User: The target is a DUF7674 domain-containing protein from Pseudomonadota: MQTNSAFYLAARARFPDFAEKADRKYFEYWDEQPRAEGAYGWFESAANALNAEMKREGDLAGCSEFFEFVDSIFASASEEVRRCIDVSFVENLFWQVPPAKAAAYWNKLPPQLQALYVGFHNRPPI

The starting binder is a nanobody, numbered sequentially: QVQLQESGGGLVQAGGSLRLSCAASGRTSEIFAVGWFRQAPGKEREFVAAINWRGGRTYDADSVKGRFAISRDNAKNTVYLQMNSLKPEDTAVYYCAALDRYSMSPFESRYDYWGQGTQVTVSS

Predicted starting complex, target first:
Amino acid sequence: MQTNSAFYLAARARFPDFAEKADRKYFEYWDEQPRAEGAYGWFESAANALNAEMKREGDLAGCSEFFEFVDSIFASASEEVRRCIDVSFVENLFWQVPPAKAAAYWNKLPPQLQALYVGFHNRPPI
Amino acid sequence: QVQLQESGGGLVQAGGSLRLSCAASGRTSEIFAVGWFRQAPGKEREFVAAINWRGGRTYDADSVKGRFAISRDNAKNTVYLQMNSLKPEDTAVYYCAALDRYSMSPFESRYDYWGQGTQVTVSS
């Protein structure tokens, strides 16, 4: 995966229902429809959509599948895409999610992505 | 390159209101978002709210949702924080900060430009 635009298009193609939730978060923040050129900002909105899902304790399996998709991209991605995963996506996960509700989703977050989170936040969200 | 100056802090009774201002100057065309943070005595600085510099969409911390409202006046390059129903726990130094990238991060380490802060004290 070489560009954030390609990563964005792949995520939307694989997870159309989740992409719709991320699009609503994106619109709430930026008052515009997401585009491939705005892919970096869209993954911030994807994290916020997952955080909303965690707060209502919904769709653990779907969230886990999305985590595995992101993990599968990270290892061989360009520096651009790795930075997007690290800073735009993982850093924003679990924001304002109560620790008790975060725990099941944290346990499904692959170790490589957990390490990115702890690297920025200095502690797990649980 | 970007300078930020807060004003409007002061002493207020619990249940009262204040409006903080954050005036931006310099290369303001580089700003994507402006955020408000606060630091109470003995606590770490925490996110309060952020606003998209262009579109006026907002992002609020749960602790202030429904009581505080962030807004902007692009003609004056100024962002406001309207604080209503103030509580003693809202006592803090309030800072505005700006991002020069396409994000509305709640994390202080991601903000590049900072004001010097304005004190808000809520008495019981």

Where does it sit?

Advisor: On a largely helical surface, with aromatic residues such as Y29, W30 and W95 among acidic ones such as E32, E44 and E91. All structures and binding effects here are computed and still await experimental testing.

User: The binder's Y102, in CDR3, hydrogen-bonds to the target's Y26 and E32 and rests against Y26, W30 and G41. What does Y102K do?

Advisor: Computed binding goes up, making this the running best. Lysine keeps the Y26 bond and W30 contact and forms a salt bridge with E32, so charge pairing probably helps.

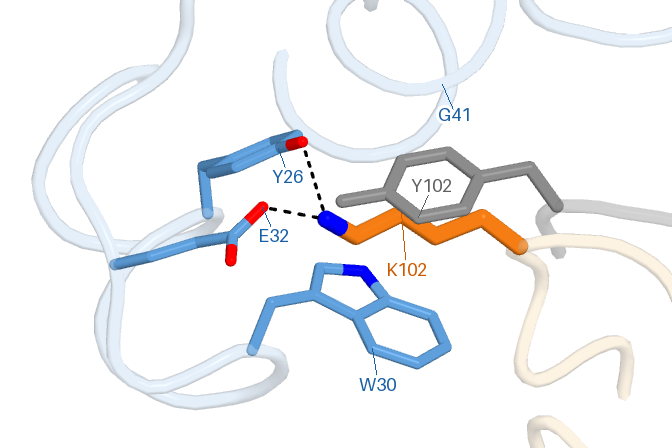
Y102K, with the old side chain gray, the new one orange, and target residues Y26, W30, E32 and G41 blue. The close-ups each come from a single predicted structure, whose polar contacts are dashed; the text goes by what most predictions agree on, which may be fewer bonds.

User: Y59, in CDR2, touches the target's Y29 and hydrogen-bonds to W95 while lying against it. What about Y59S?

Advisor: It is a far poorer predicted binder, with no reliable placement. Serine is presumably too small to span those rings.

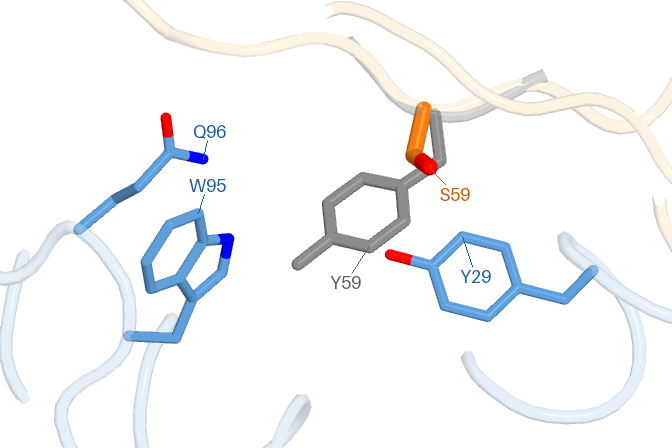
Y59S overlaid on the earlier pose, near Y29, W95 and Q96.

User: And Y59D with P106S, whose CDR3 proline also touches the target's W95?

Advisor: Computed binding drops sharply, and the pose is uncertain. Both changes remove nonpolar surface beside W95, though their effects can't be separated.

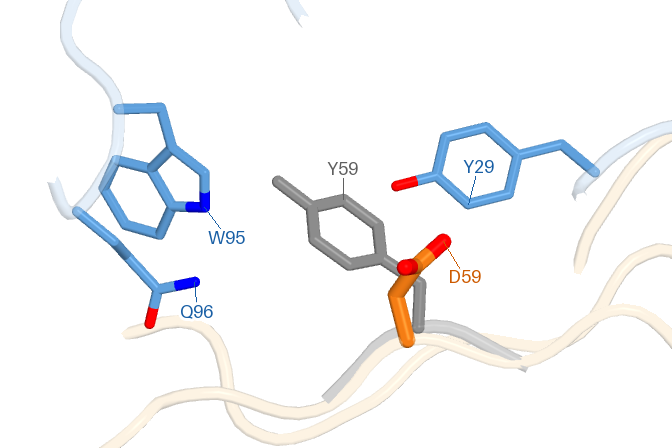
Y59D overlaid on the earlier pose, near Y29, W95 and Q96.

User: What about K102M with S105L? The lysine pairs with the target's E32, while the serine only grazes E44.

Advisor: This candidate is much less likely to bind, by the model, and finds no convincing pose. Lost charge or leucine's bulk could be responsible.

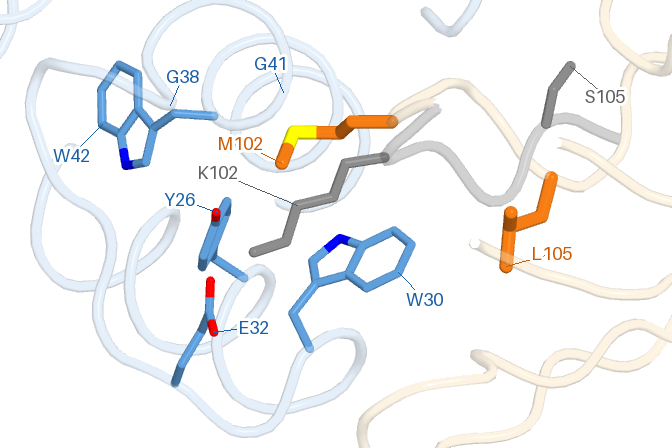
K102M and S105L overlaid on the earlier pose, near Y26, W30 and E32.

User: F107, in CDR3, nestles among the target's E91, N92, W95, F120 and H121. How does F107Y fare?

Advisor: Computed binding is essentially unchanged, so phenylalanine stays. Tyrosine touches the same residues, suggesting its hydroxyl is tolerated but adds little.

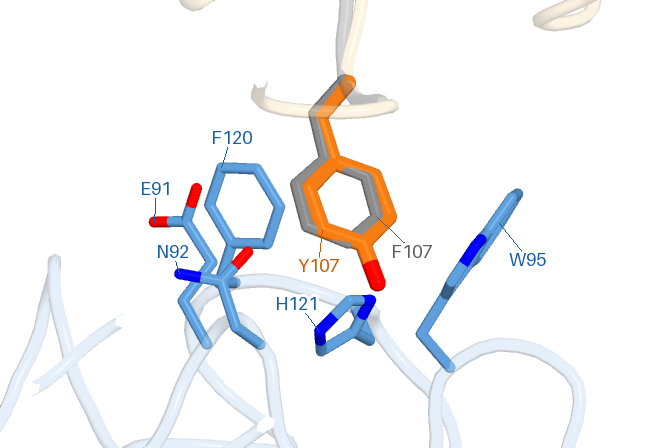
F107Y among E91, N92, W95, F120 and H121.

User: And P106M, replacing the proline against the target's W95?

Advisor: Computed binding falls steeply, leaving no dependable pose. Methionine is nonpolar too, so proline's compact shape or loop-stiffening effect may matter.

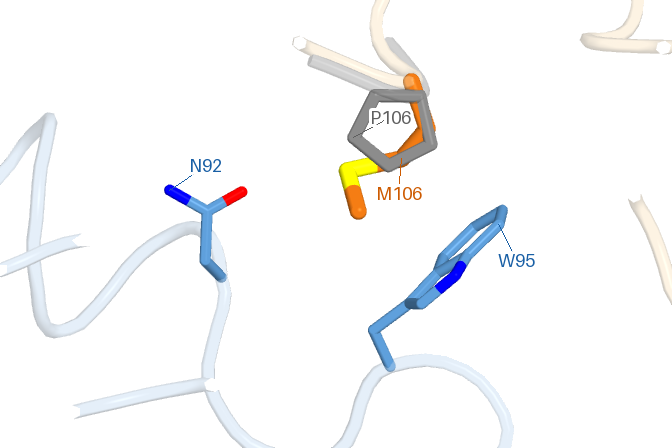
P106M beside N92 and W95.

User: A33, in CDR1, has no lasting target contact. What does A33Q do?

Advisor: It makes a better predicted binder and becomes the running best. Glutamine reaches far enough to hydrogen-bond to the target's Y29, and the binder's N52 also engages Y29 more closely. That apparently outweighs losses elsewhere, including Y59's hydrogen bond to W95.

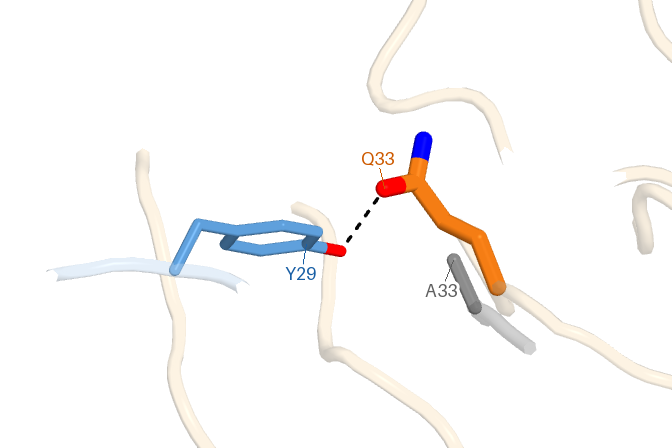
A33Q beside Y29.

User: How about R57N with D100V? R57, in CDR2, touches the target's E28 and Y29 and salt-bridges to D31; D100, in CDR3, has no steady contact.

Advisor: Computed binding rises, and both changes join the running best. Asparagine gives up the salt bridge but hydrogen-bonds to E28's backbone and still touches Y29. Valine makes no steady contact, though removing a negative charge might suit this acidic surface. Either change could account for the gain.

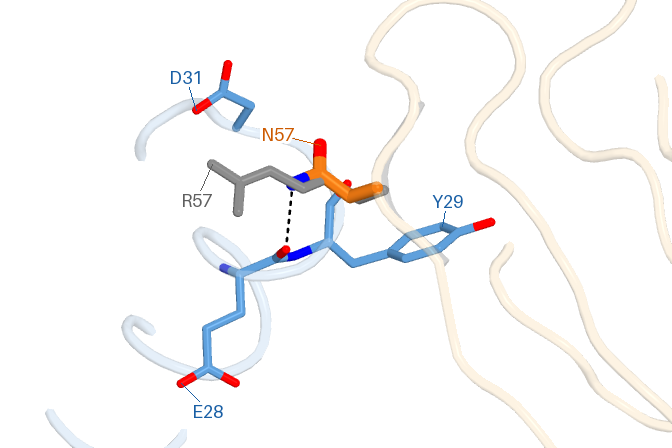
R57N near E28, Y29 and D31.

User: R110, in CDR3, salt-bridges to the target's E91 and touches V87, close to the like-charged R83. What about R110Y?

Advisor: The model finds it far less likely to bind and cannot place it reliably. Losing the E91 salt bridge probably costs more than easing any repulsion gains.

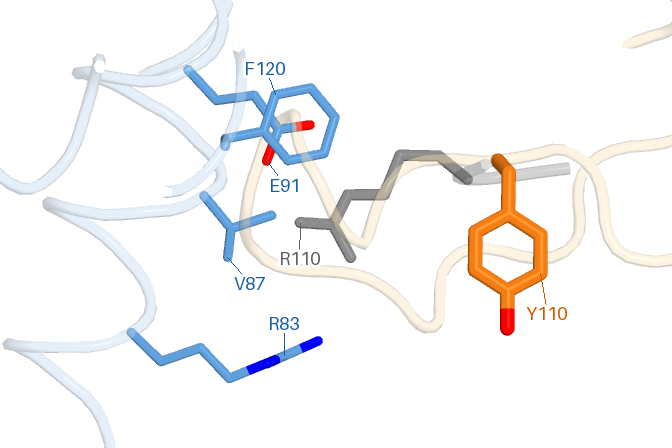
R110Y overlaid on the earlier pose, near R83, V87, E91 and F120.

User: And I51R with Y59F, both in CDR2? I51's backbone hydrogen-bonds to the target's Y29, and Y59 lies against Y29 and W95.

Advisor: That is a poorer predicted binder. Both positions keep those contacts, while the binder's R110 loses touch with V87 and new hydrogen bonds appear elsewhere. The contacts don't clearly explain the decline.

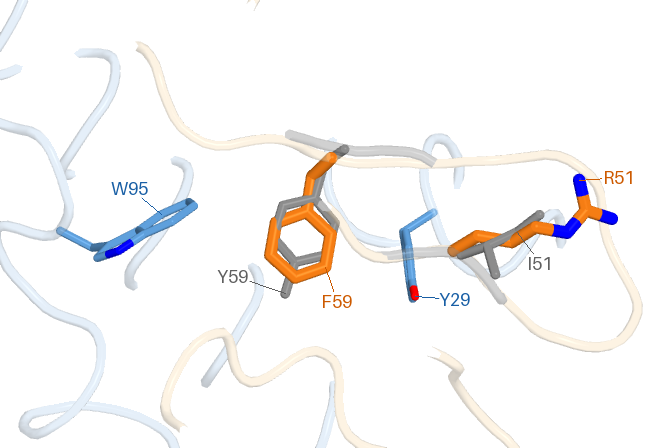
Y59F and I51R near Y29 and W95.

User: What about N57R with R110K? N57 bonds to the target's E28 backbone, and R110 meets V87 and E91.

Advisor: Computed binding goes down. Arginine 57 loses the E28 bond without regaining D31. Lysine keeps the E91 salt bridge but touches F120 instead of V87, and the binder's I51 loses its Y29 bond. Either change may be responsible.

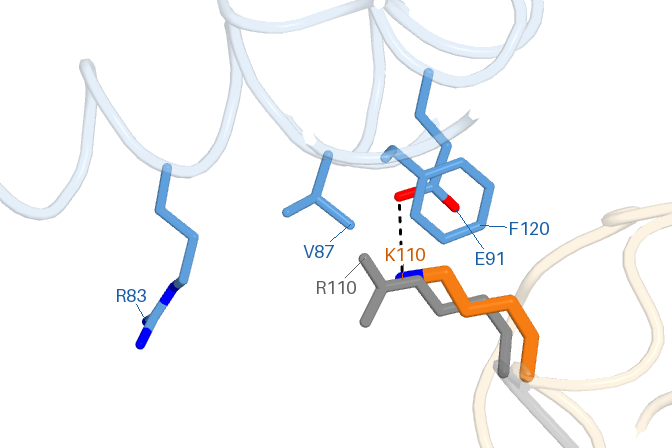
R110K near R83, V87, E91 and F120.

User: N52, in CDR2, hydrogen-bonds with the target's Y29 and touches both it and W30. What does N52F do?

Advisor: It gives a much poorer predicted binder with no trustworthy pose. Phenylalanine cannot make asparagine's side-chain bond to the Y29 backbone and may crowd the site.

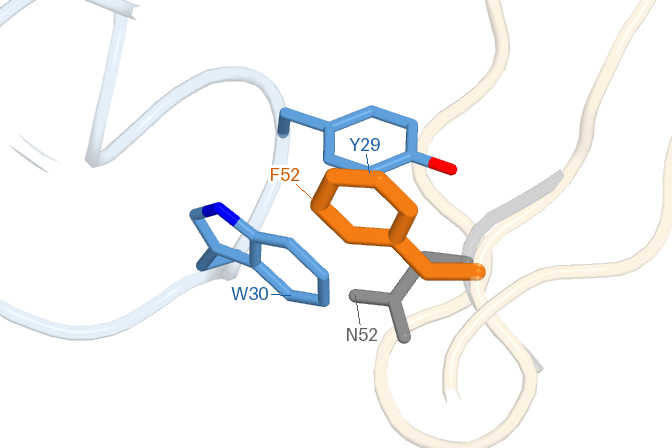
N52F overlaid on the earlier pose, near Y29 and W30.

User: And S103L with R110Q? The CDR3 serine hydrogen-bonds to the target's E44, and the arginine pairs with E91.

Advisor: Computed binding goes down a long way. Leucine touches Y40 instead, glutamine offers E91 only a hydrogen bond, and the binder's I51 and Y59 lose contact with Y29. Weaker pairing with both glutamates is a plausible cause.

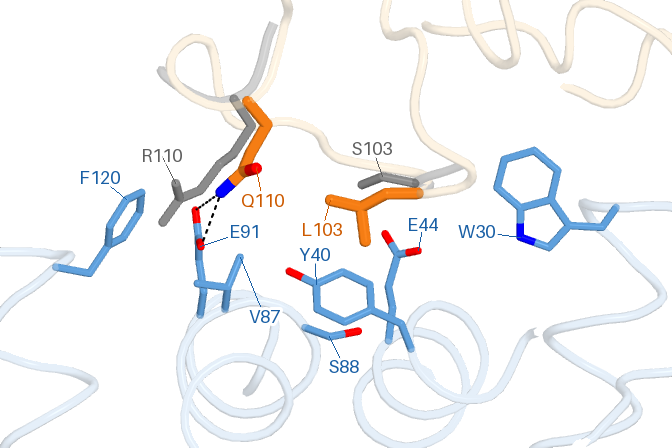
R110Q and S103L near Y40, E44, V87 and E91.

User: How about Y59P with F107I? Both original rings lie against the target's W95.

Advisor: By the model, binding is far less likely, and no clear pose emerges. Both aromatic contacts are removed at once, and proline may also distort its strand.

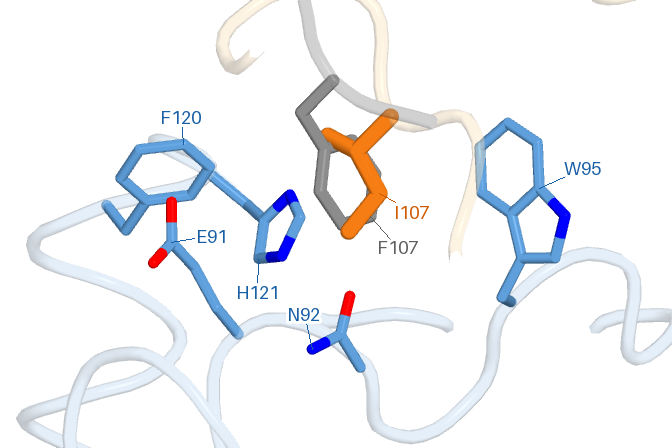
F107I near E91, N92, W95, F120 and H121.

User: M104, in CDR3, touches the target's Y29 and E44, its backbone bonding to E44. What about M104Y?

Advisor: Computed binding drops heavily, with the placement left uncertain. A rigid ring may not fit where flexible methionine does.

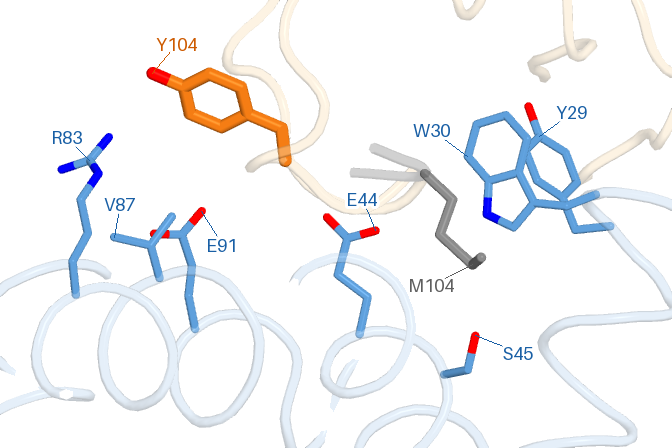
M104Y overlaid on the earlier pose, near Y29, W30 and E44.

User: And Y59L with K102N? The tyrosine spans the target's Y29 and W95; the lysine meets Y26, W30 and E32.

Advisor: The result is a far poorer predicted binder. Leucine keeps both contacts, but asparagine only brushes W30, and the binder's F32, I51 and N52 lose contacts too. The missing salt bridge is a suspect, though leucine may contribute.

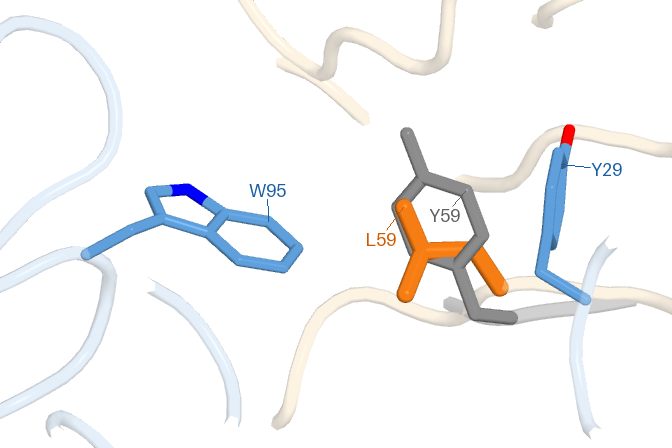
Y59L beside Y29 and W95.

User: S105, in CDR3, only skims the target's E44, E91 and N92. What does S105G do?

Advisor: Computed binding falls sharply. Glycine still skims E44 and N92, so contacts explain little; the loop may become too flexible.

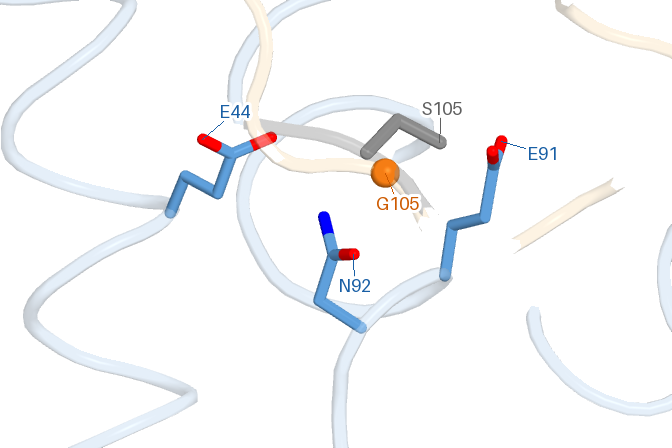
S105G near E44, E91 and N92.

User: What about K102Y, restoring tyrosine where lysine meets the target's Y26, W30 and E32?

Advisor: It is much less likely to bind, by the model. Tyrosine keeps the Y26 bond and W30 contact but loses E32, and the binder's I51 loses its Y29 bond. This lone change again points to the value of the salt bridge.

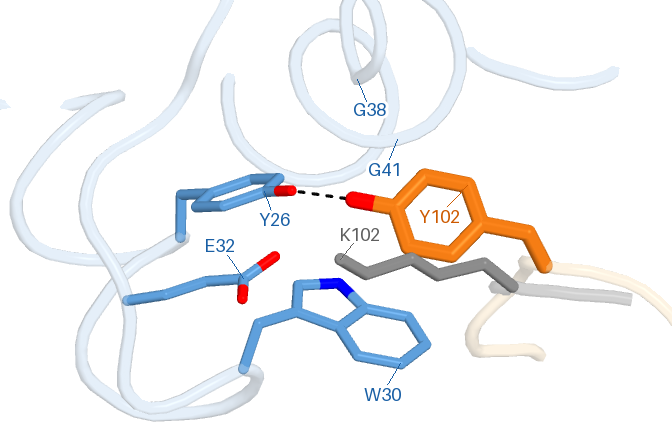
K102Y near Y26, W30 and E32.

User: Which design is best overall, and what does this target want?

Advisor: The candidate carrying A33Q, R57N, D100V and Y102K is a far better predicted binder than the start, with a confidently modelled interface: QVQLQESGGGLVQAGGSLRLSCAASGRTSEIFQVGWFRQAPGKEREFVAAINWRGGNTYDADSVKGRFAISRDNAKNTVYLQMNSLKPEDTAVYYCAALVRKSMSPFESRYDYWGQGTQVTVSS

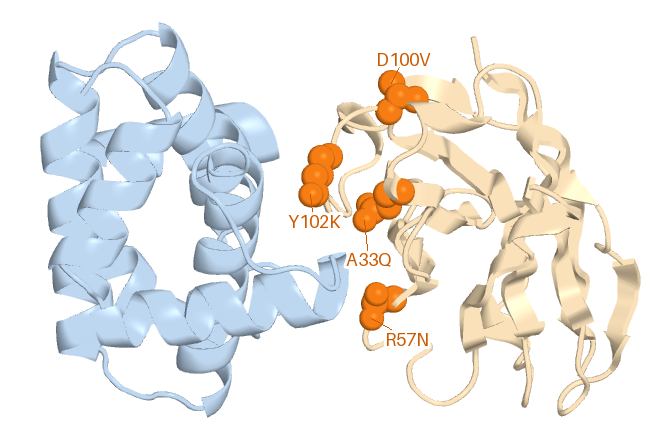
The final complex, target pale blue and binder pale orange, with changed side chains as orange spheres.

The predictions favor positive charges facing the target's glutamates: lysine at binder position 102 for E32 and arginine at 110 for E91. Around the target's Y29 they favor hydrogen-bonding amides, Q33 and N52, with flexible M104 alongside. N57 bonds to the target's E28 backbone and S103 to E44, though neither is tested alone.

The target's W95 is met by the binder's F47, Y59, P106 and F107. The predictions favor keeping tyrosine at 59, proline at 106, and phenylalanine or tyrosine at 107. They argue against shrinking 59 to serine, putting rings at 52 or 104, neutralizing 102 or 110, and replacing S105 with glycine, despite that serine's faint contacts.